The binder covered a largely nonpolar surface of a CheW-like domain-containing protein from Planctomycetota. There, a loop bearing valine, proline and leucine joined hydrophobic strand residues and a helix with an exposed phenylalanine, with glutamines, arginines and a glutamate adding polar groups.

Target sequence: MTTAGETAALDACCFIVAGHHFAVESGCVEEILRGGRPTRVPLAPPEVSGVLHLRGRIVPVIDMRRRLRLTADGAAAIHVIIRAGDEWYDLLVDDVLGVQSFPRGRIEEPGGDGLHDPRVGVVADDGHLVHLLDPQRIVQPLFRQRTSPVITHGASHVGSVA

The starting design was a helical minibinder of 87 residues: SISILQLMLAVILIILSIPYLSKDEIKDWLKELIEIVREEVKKNPEDKDKKELLEDLEDLYDSIDDKNKKEIKEKFQKIFKKHMARQ

Computed backbone of the complex, before any changes:
Amino acid sequence: MTTAGETAALDACCFIVAGHHFAVESGCVEEILRGGRPTRVPLAPPEVSGVLHLRGRIVPVIDMRRRLRLTADGAAAIHVIIRAGDEWYDLLVDDVLGVQSFPRGRIEEPGGDGLHDPRVGVVADDGHLVHLLDPQRIVQPLFRQRTSPVITHGASHVGSVA
Amino acid sequence: SISILQLMLAVILIILSIPYLSKDEIKDWLKELIEIVREEVKKNPEDKDKKELLEDLEDLYDSIDDKNKKEIKEKFQKIFKKHMARQ
């Protein structure tokens, strides 16, 4: 863990999903791509729309609309390639805004009400909220399903709150 | 019908999931993949590539209890490389 107070700002890659602003630490972003069609994969979790072949790697594509339980018109077309642990994942998003610096003192707790909530912070920026996400929290719940095969299970859920 | 390439990508998805799953969960997922491949072999019994994949996956399933998760990952990787090299 880096020391939380070691820098005064967090550099984050900001992106849009269904009209909402999200970000991940820019240090975990390997690449940003436009285009490509995921190859559908048997047994994939509902939030995994397929895989892409990228420079000798096969990278699972996470449909961020489904992951965040958001809906929107049109097709998402921007791929934000991240590291989570030792593996690469592709976050399929609607648009990418670029890297912004956020003062750490302005980052607030996200409320913490969901067990599988990927948010680790929230910050106000120019009239809207930016939801900071943790890569491990994004991917980890998708691969810890214990009840059924992904192929026989469309969109699995138990509700986001108790 | 499911192509051999799609089955190989399913193998990669299992490999990526191993850090997040117990051995029992990995076994369950492997069993489901075996069932899918078995059905594909039934549809086209002369498909030698899928038959060999089925045998390799079944061999792993039968020995999986003797392995830790690192060994299981390595075995899936060997299966993937073997069958991708033939494409």

All structures and binding outcomes here were predicted by computer, and none was measured. Every mutation was made in the binder and compared with the current lead, meaning the best design up to that point.

## Variant 1: Glu32 to Lys

Consider Glu32 to Lys, which was predicted to leave binding about the same. The mutation reversed a charge on helix 2, but neither this variant nor the starting design could be placed reliably on the target. The starting design remained the current lead.

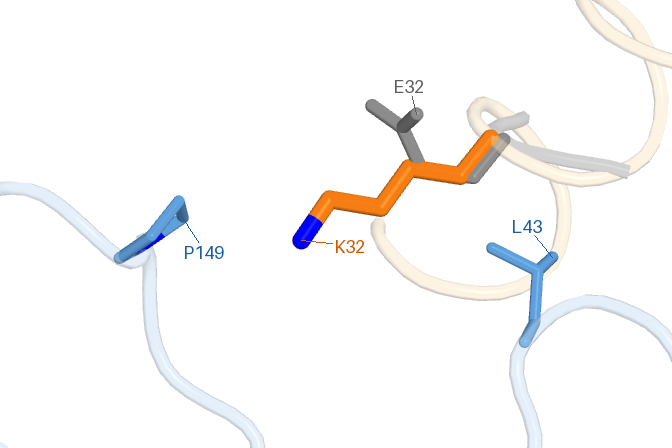
Glu32 to Lys with target Leu43 and Pro149, showing the old side chain in gray, the new one in orange and target residues in blue. Here and below, any dashes link polar atoms that lie close in one sampled model; a bond that most other predictions lack is treated as absent in the text.

## Variant 2: Ala10 to Met

As for Ala10 to Met, the binder was expected to hold the target more loosely. A long, flexible side chain replaced a methyl group on helix 1, but the docking was too uncertain to show why that hurt.

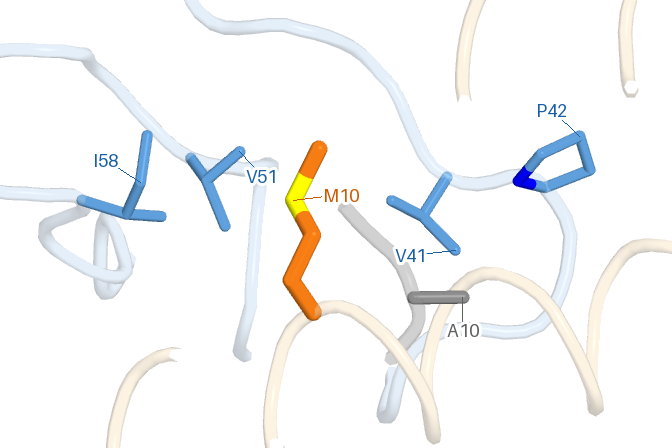
Ala10 to Met, with target Val41, Pro42, Val51 and Ile58.

## Variant 3: Ala10 to Leu

With Ala10 to Leu in place, the binder underperformed the current lead in the prediction. Again there were no dependable contacts to read. Since both larger hydrophobic residues lost to alanine, this position may have had little spare room.

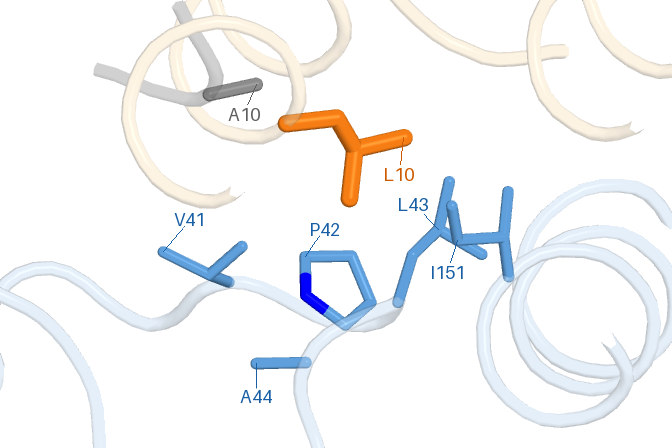
Ala10 to Leu, with target Val41, Pro42, Leu43 and Ala44.

## Variant 4: Lys73 to Leu

Lys73 to Leu worsened predicted binding. It traded a positive charge on helix 4 for a nonpolar group, but with the binder's placement unresolved, the cause remained unclear.

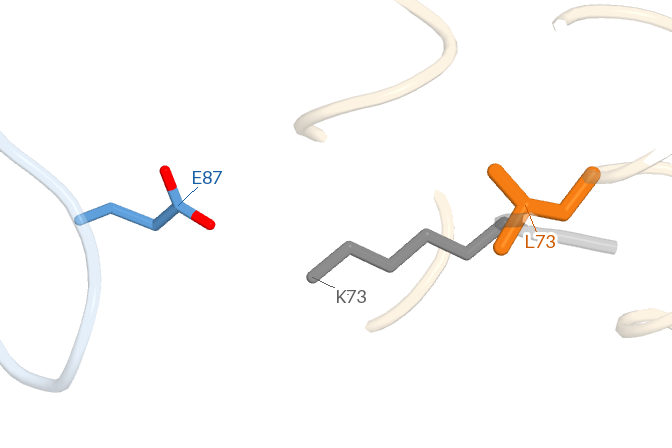
Lys73 to Leu, with target Glu87.

## Variant 5: Glu32 to Trp

For Glu32 to Trp, modelled binding was looser than for the current lead. A bulky aromatic ring thus fared worse at this helix 2 position than lysine had, although no trustworthy complex was available to explain the difference.

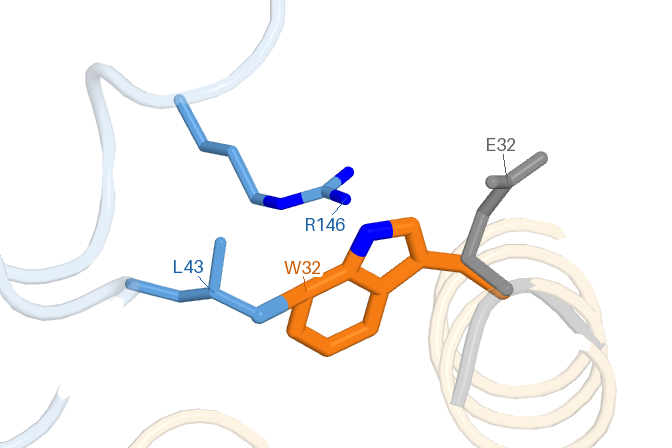
Glu32 to Trp, with target Leu43 and Arg146 and the old binder laid onto the new pose.

## Variant 6: Tyr20 to Glu

Carrying Tyr20 to Glu, the binder was predicted to fall short of the current lead. Helix 1 lost a broad aromatic surface and gained a negative charge. Either could have mattered, but neither version had a well-defined position on the target.

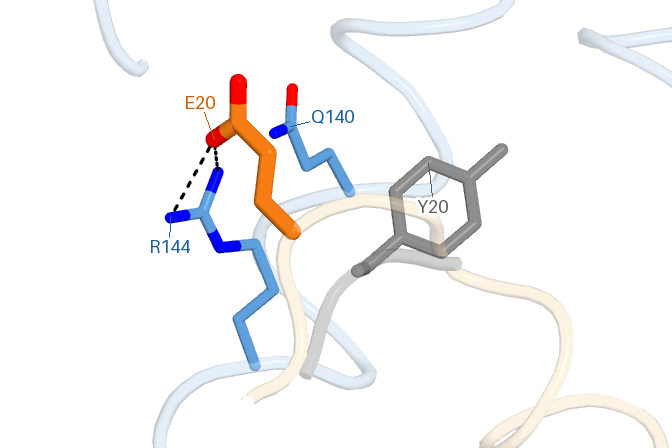
Tyr20 to Glu, with target Gln140 and Arg144 and the old binder superimposed on the new pose.

## Variant 7: Ile12 to Tyr

Consider Ile12 to Tyr, which greatly improved predicted binding. The previously uncertain complex now had a credible arrangement, with Tyr12 on helix 1 resting against target Ile58. The ring's longer reach and flat face probably suited this hydrophobic strand residue. This variant became the current lead.

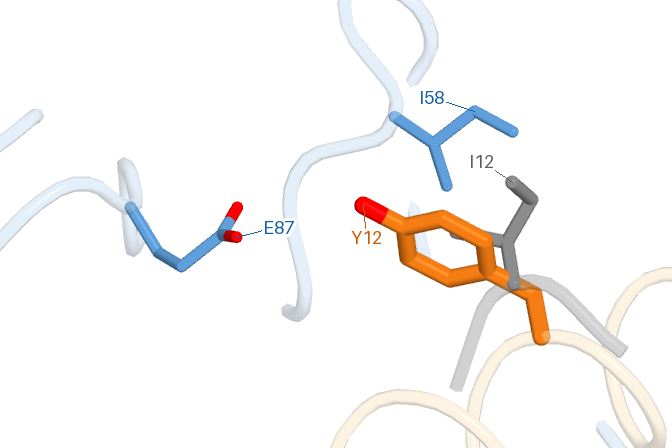
Ile12 to Tyr, with target Ile58 and Glu87.

## Variant 8: Trp29 to Tyr

As for Trp29 to Tyr, the binder was computed to hold the target far more tightly. Both rings, projecting from helix 2, lay against target Leu43 and Arg146, so the contacts alone did not explain the gain. The smaller ring may simply have fitted those partners better. Tyr29 was carried forward alongside Tyr12.

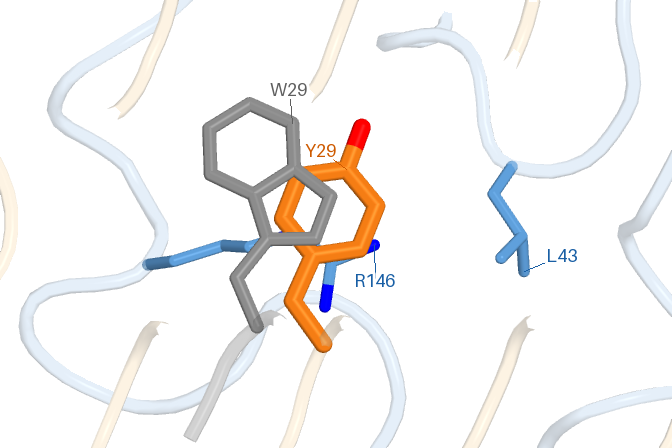
Trp29 to Tyr, with target Leu43 and Arg146.

## Variant 9: Leu9 to Lys

With Leu9 to Lys in place, predicted binding fell far below that of the current lead. Leu9 on helix 1 had nestled among target Thr39, Val41, Val51 and Ile58, whereas lysine kept only the valines. Lost packing and the cost of putting a charge into a mostly nonpolar patch probably both contributed.

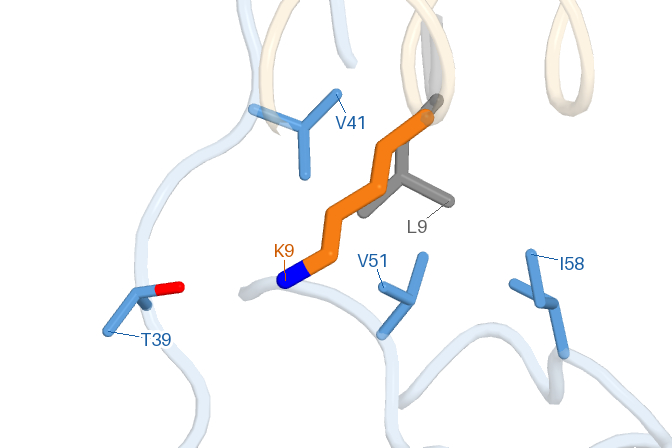
Leu9 to Lys, with target Thr39, Val41, Val51 and Ile58.

## Variant 10: Asp28 to Tyr

Asp28 to Tyr weakened modelled binding. Neither residue at this helix 2 position touched the target consistently, but contacts disappeared elsewhere. Binder Leu21 lost target Arg146, binder Tyr29 lost target Leu43, and the salt bridge from binder Glu32 to target Arg146 broke. This suggested an indirect effect on how helix 2 and the preceding loop were seated.

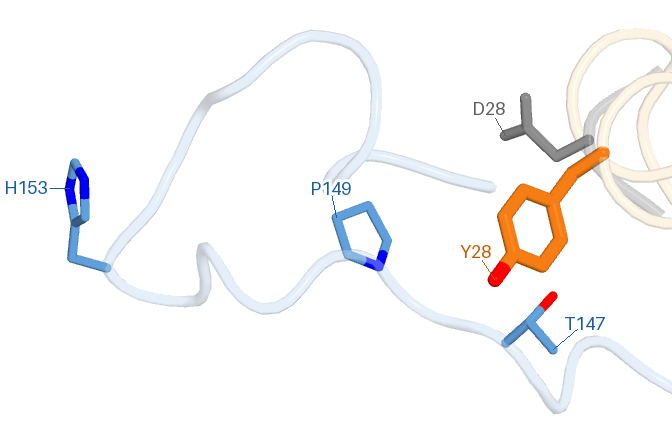
Asp28 to Tyr, with target Thr147, Pro149 and His153.

## Variant 11: Tyr20 to Arg

For Tyr20 to Arg, the prediction was much looser binding. The helix 1 tyrosine had lain against Gln140, Phe143 and Arg144 on the target helix, and arginine retained only Phe143 and Arg144. A positive charge beside target Arg144 was probably unfavorable. Because glutamate had also done poorly in the starting design, the ring itself likely mattered too.

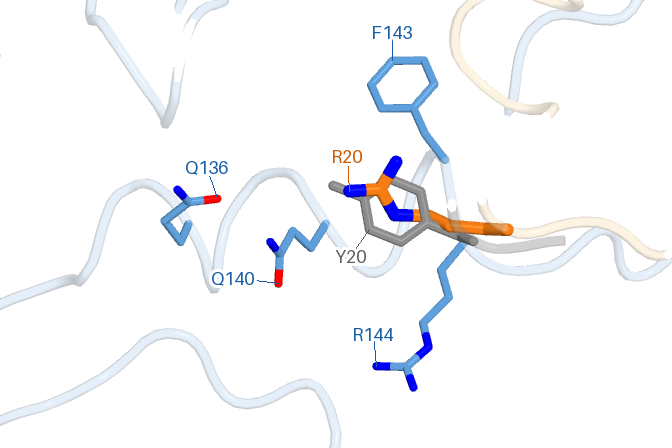
Tyr20 to Arg, with target Gln136, Gln140, Phe143 and Arg144.

## Variant 12: Leu9 to Thr

With Leu9 to Thr, the binder was predicted to trail the current lead by a wide margin. Threonine touched target Val41 and Val51 but gave up Thr39 and Ile58. Binder Gln6, Tyr12 and Leu13 picked up target Thr39, Pro60 and Phe143, respectively. Those gains apparently could not offset a short, polar side chain in the hydrophobic patch.

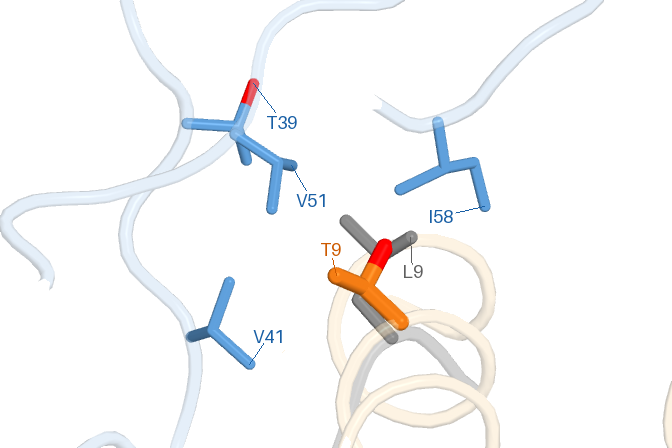
Leu9 to Thr, with target Thr39, Val41, Val51 and Ile58.

## Variant 13: Met8 to Ile

Consider Met8 to Ile, which improved computed binding. Neither side chain made lasting contact with the target, so the interface offered no direct explanation. An effect on how helix 1 packed within the binder was one possibility. Ile8 joined Tyr12 and Tyr29 in the current lead.

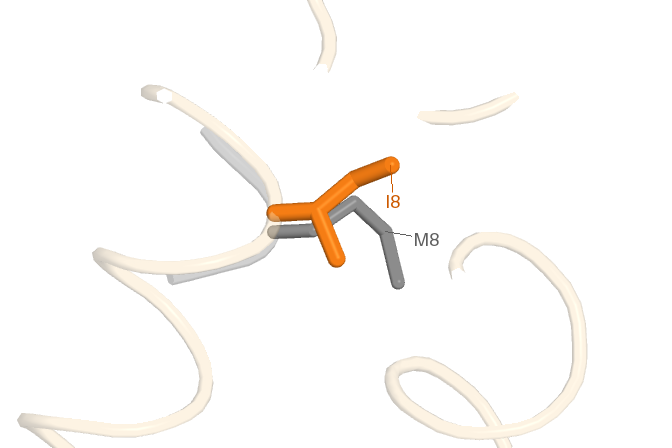
Met8 to Ile, with no target residue near enough to be drawn.

## Variant 14: Leu5 to Phe

As for Leu5 to Phe, the binder was expected to hold the target about as well as the current lead. Phenylalanine reached target Thr39, which leucine had not steadily done. Farther along helix 1, however, binder Leu16 lost target Pro60 and binder Ser17 lost target Phe143. The changes may have cancelled out, and Leu5 was kept.

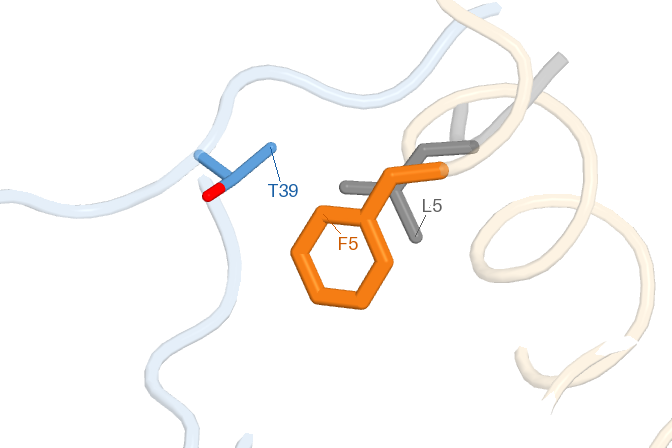
Leu5 to Phe, with target Thr39.

## Variant 15: Ser63 to Ala

With Ser63 to Ala in place, the binder roughly matched the current lead in the prediction. This helix 3 position had no persistent target partner before or after, consistent with the hydroxyl mattering little. The mutation was not retained.

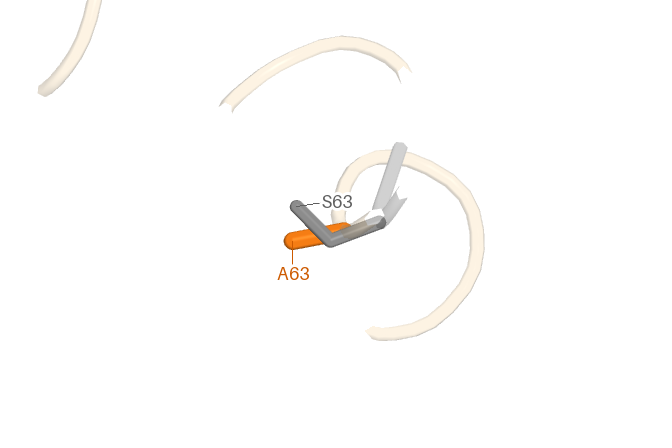
Ser63 to Ala, with no target residue close enough to show.

## Variant 16: Leu9 to Val

Leu9 to Val worsened predicted binding. Valine preserved the contacts with target Val41, Val51 and Ile58 but missed Thr39, while binder Leu5 gained target His53. The penalty was milder than with lysine or the similarly shaped threonine, suggesting that the patch rewarded both nonpolar character and leucine's length.

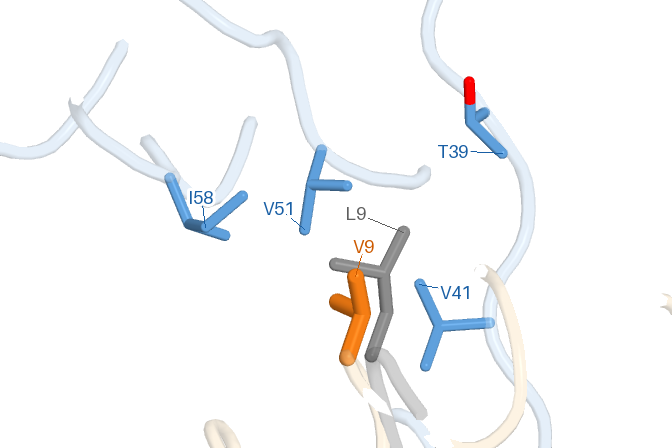
Leu9 to Val, with target Thr39, Val41, Val51 and Ile58.

## Variant 17: Met84 to Ile

For Met84 to Ile, modelled binding was much like that of the current lead. Methionine on helix 4 had only grazed target Ile58, and isoleucine made no regular contact. So marginal an interaction probably contributed little, and Met84 stayed.

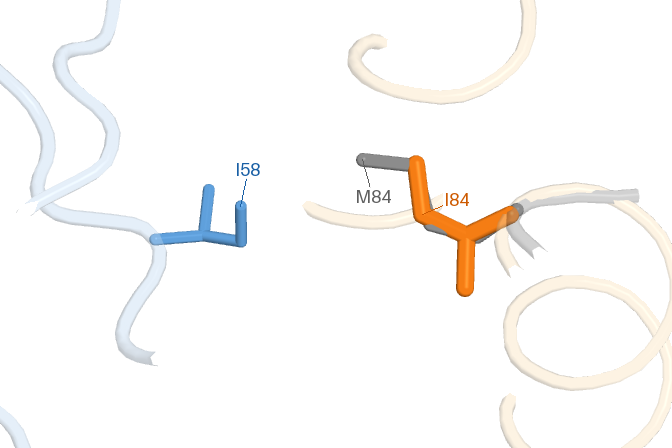
Met84 to Ile, with target Ile58.

## The final design and what the target favored

The best design overall combined Met8 to Ile, Ile12 to Tyr and Trp29 to Tyr. It was predicted to bind far better than the starting design, through a confidently modelled interface.

Final sequence: SISILQLILAVYLIILSIPYLSKDEIKDYLKELIEIVREEVKKNPEDKDKKELLEDLEDLYDSIDDKNKKEIKEKFQKIFKKHMARQ

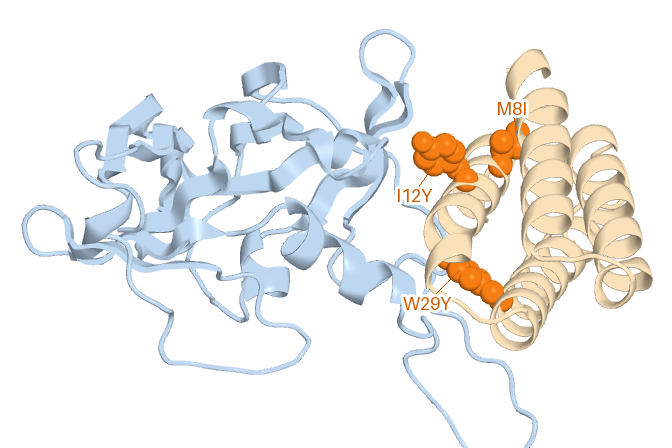
The whole final complex, with the target in pale blue, the binder in pale orange and the side chains that differ from the start as orange spheres.

Helix 1 carried most of the interface. The predictions favored a leucine-sized hydrophobic residue at binder position 9, against target Thr39, Val41, Val51 and Ile58. They favored tyrosine at position 12, which in the final complex met target Ile58 and hydrogen-bonded to Glu87, and an uncharged aromatic ring at position 20, along target Gln140, Phe143 and Arg144. A small residue suited position 10, beside target Pro42. Binder Gln6, Leu13 and Leu16 were never varied, but supplied a hydrogen bond to the backbone of target Arg40 and further nonpolar packing.

Helix 2 gathered Tyr29, Glu32, Leu33 and Ile36 around target Leu43, with tyrosine strongly preferred to tryptophan at position 29. Binder Glu32 also formed a salt bridge with target Arg146, although its importance remained open because that position was varied only while the docking was uncertain.

The predictions argued against charged, polar or shorter residues at binder position 9, either charge at position 20 and tyrosine in place of Asp28. With less structural support, they also disfavored extra bulk at position 10, tryptophan at 32 and leucine at 73. Overall, they favored closely fitted aliphatic side chains on the target's hydrophobic patch, and tyrosines where nonpolar surface met charged residues.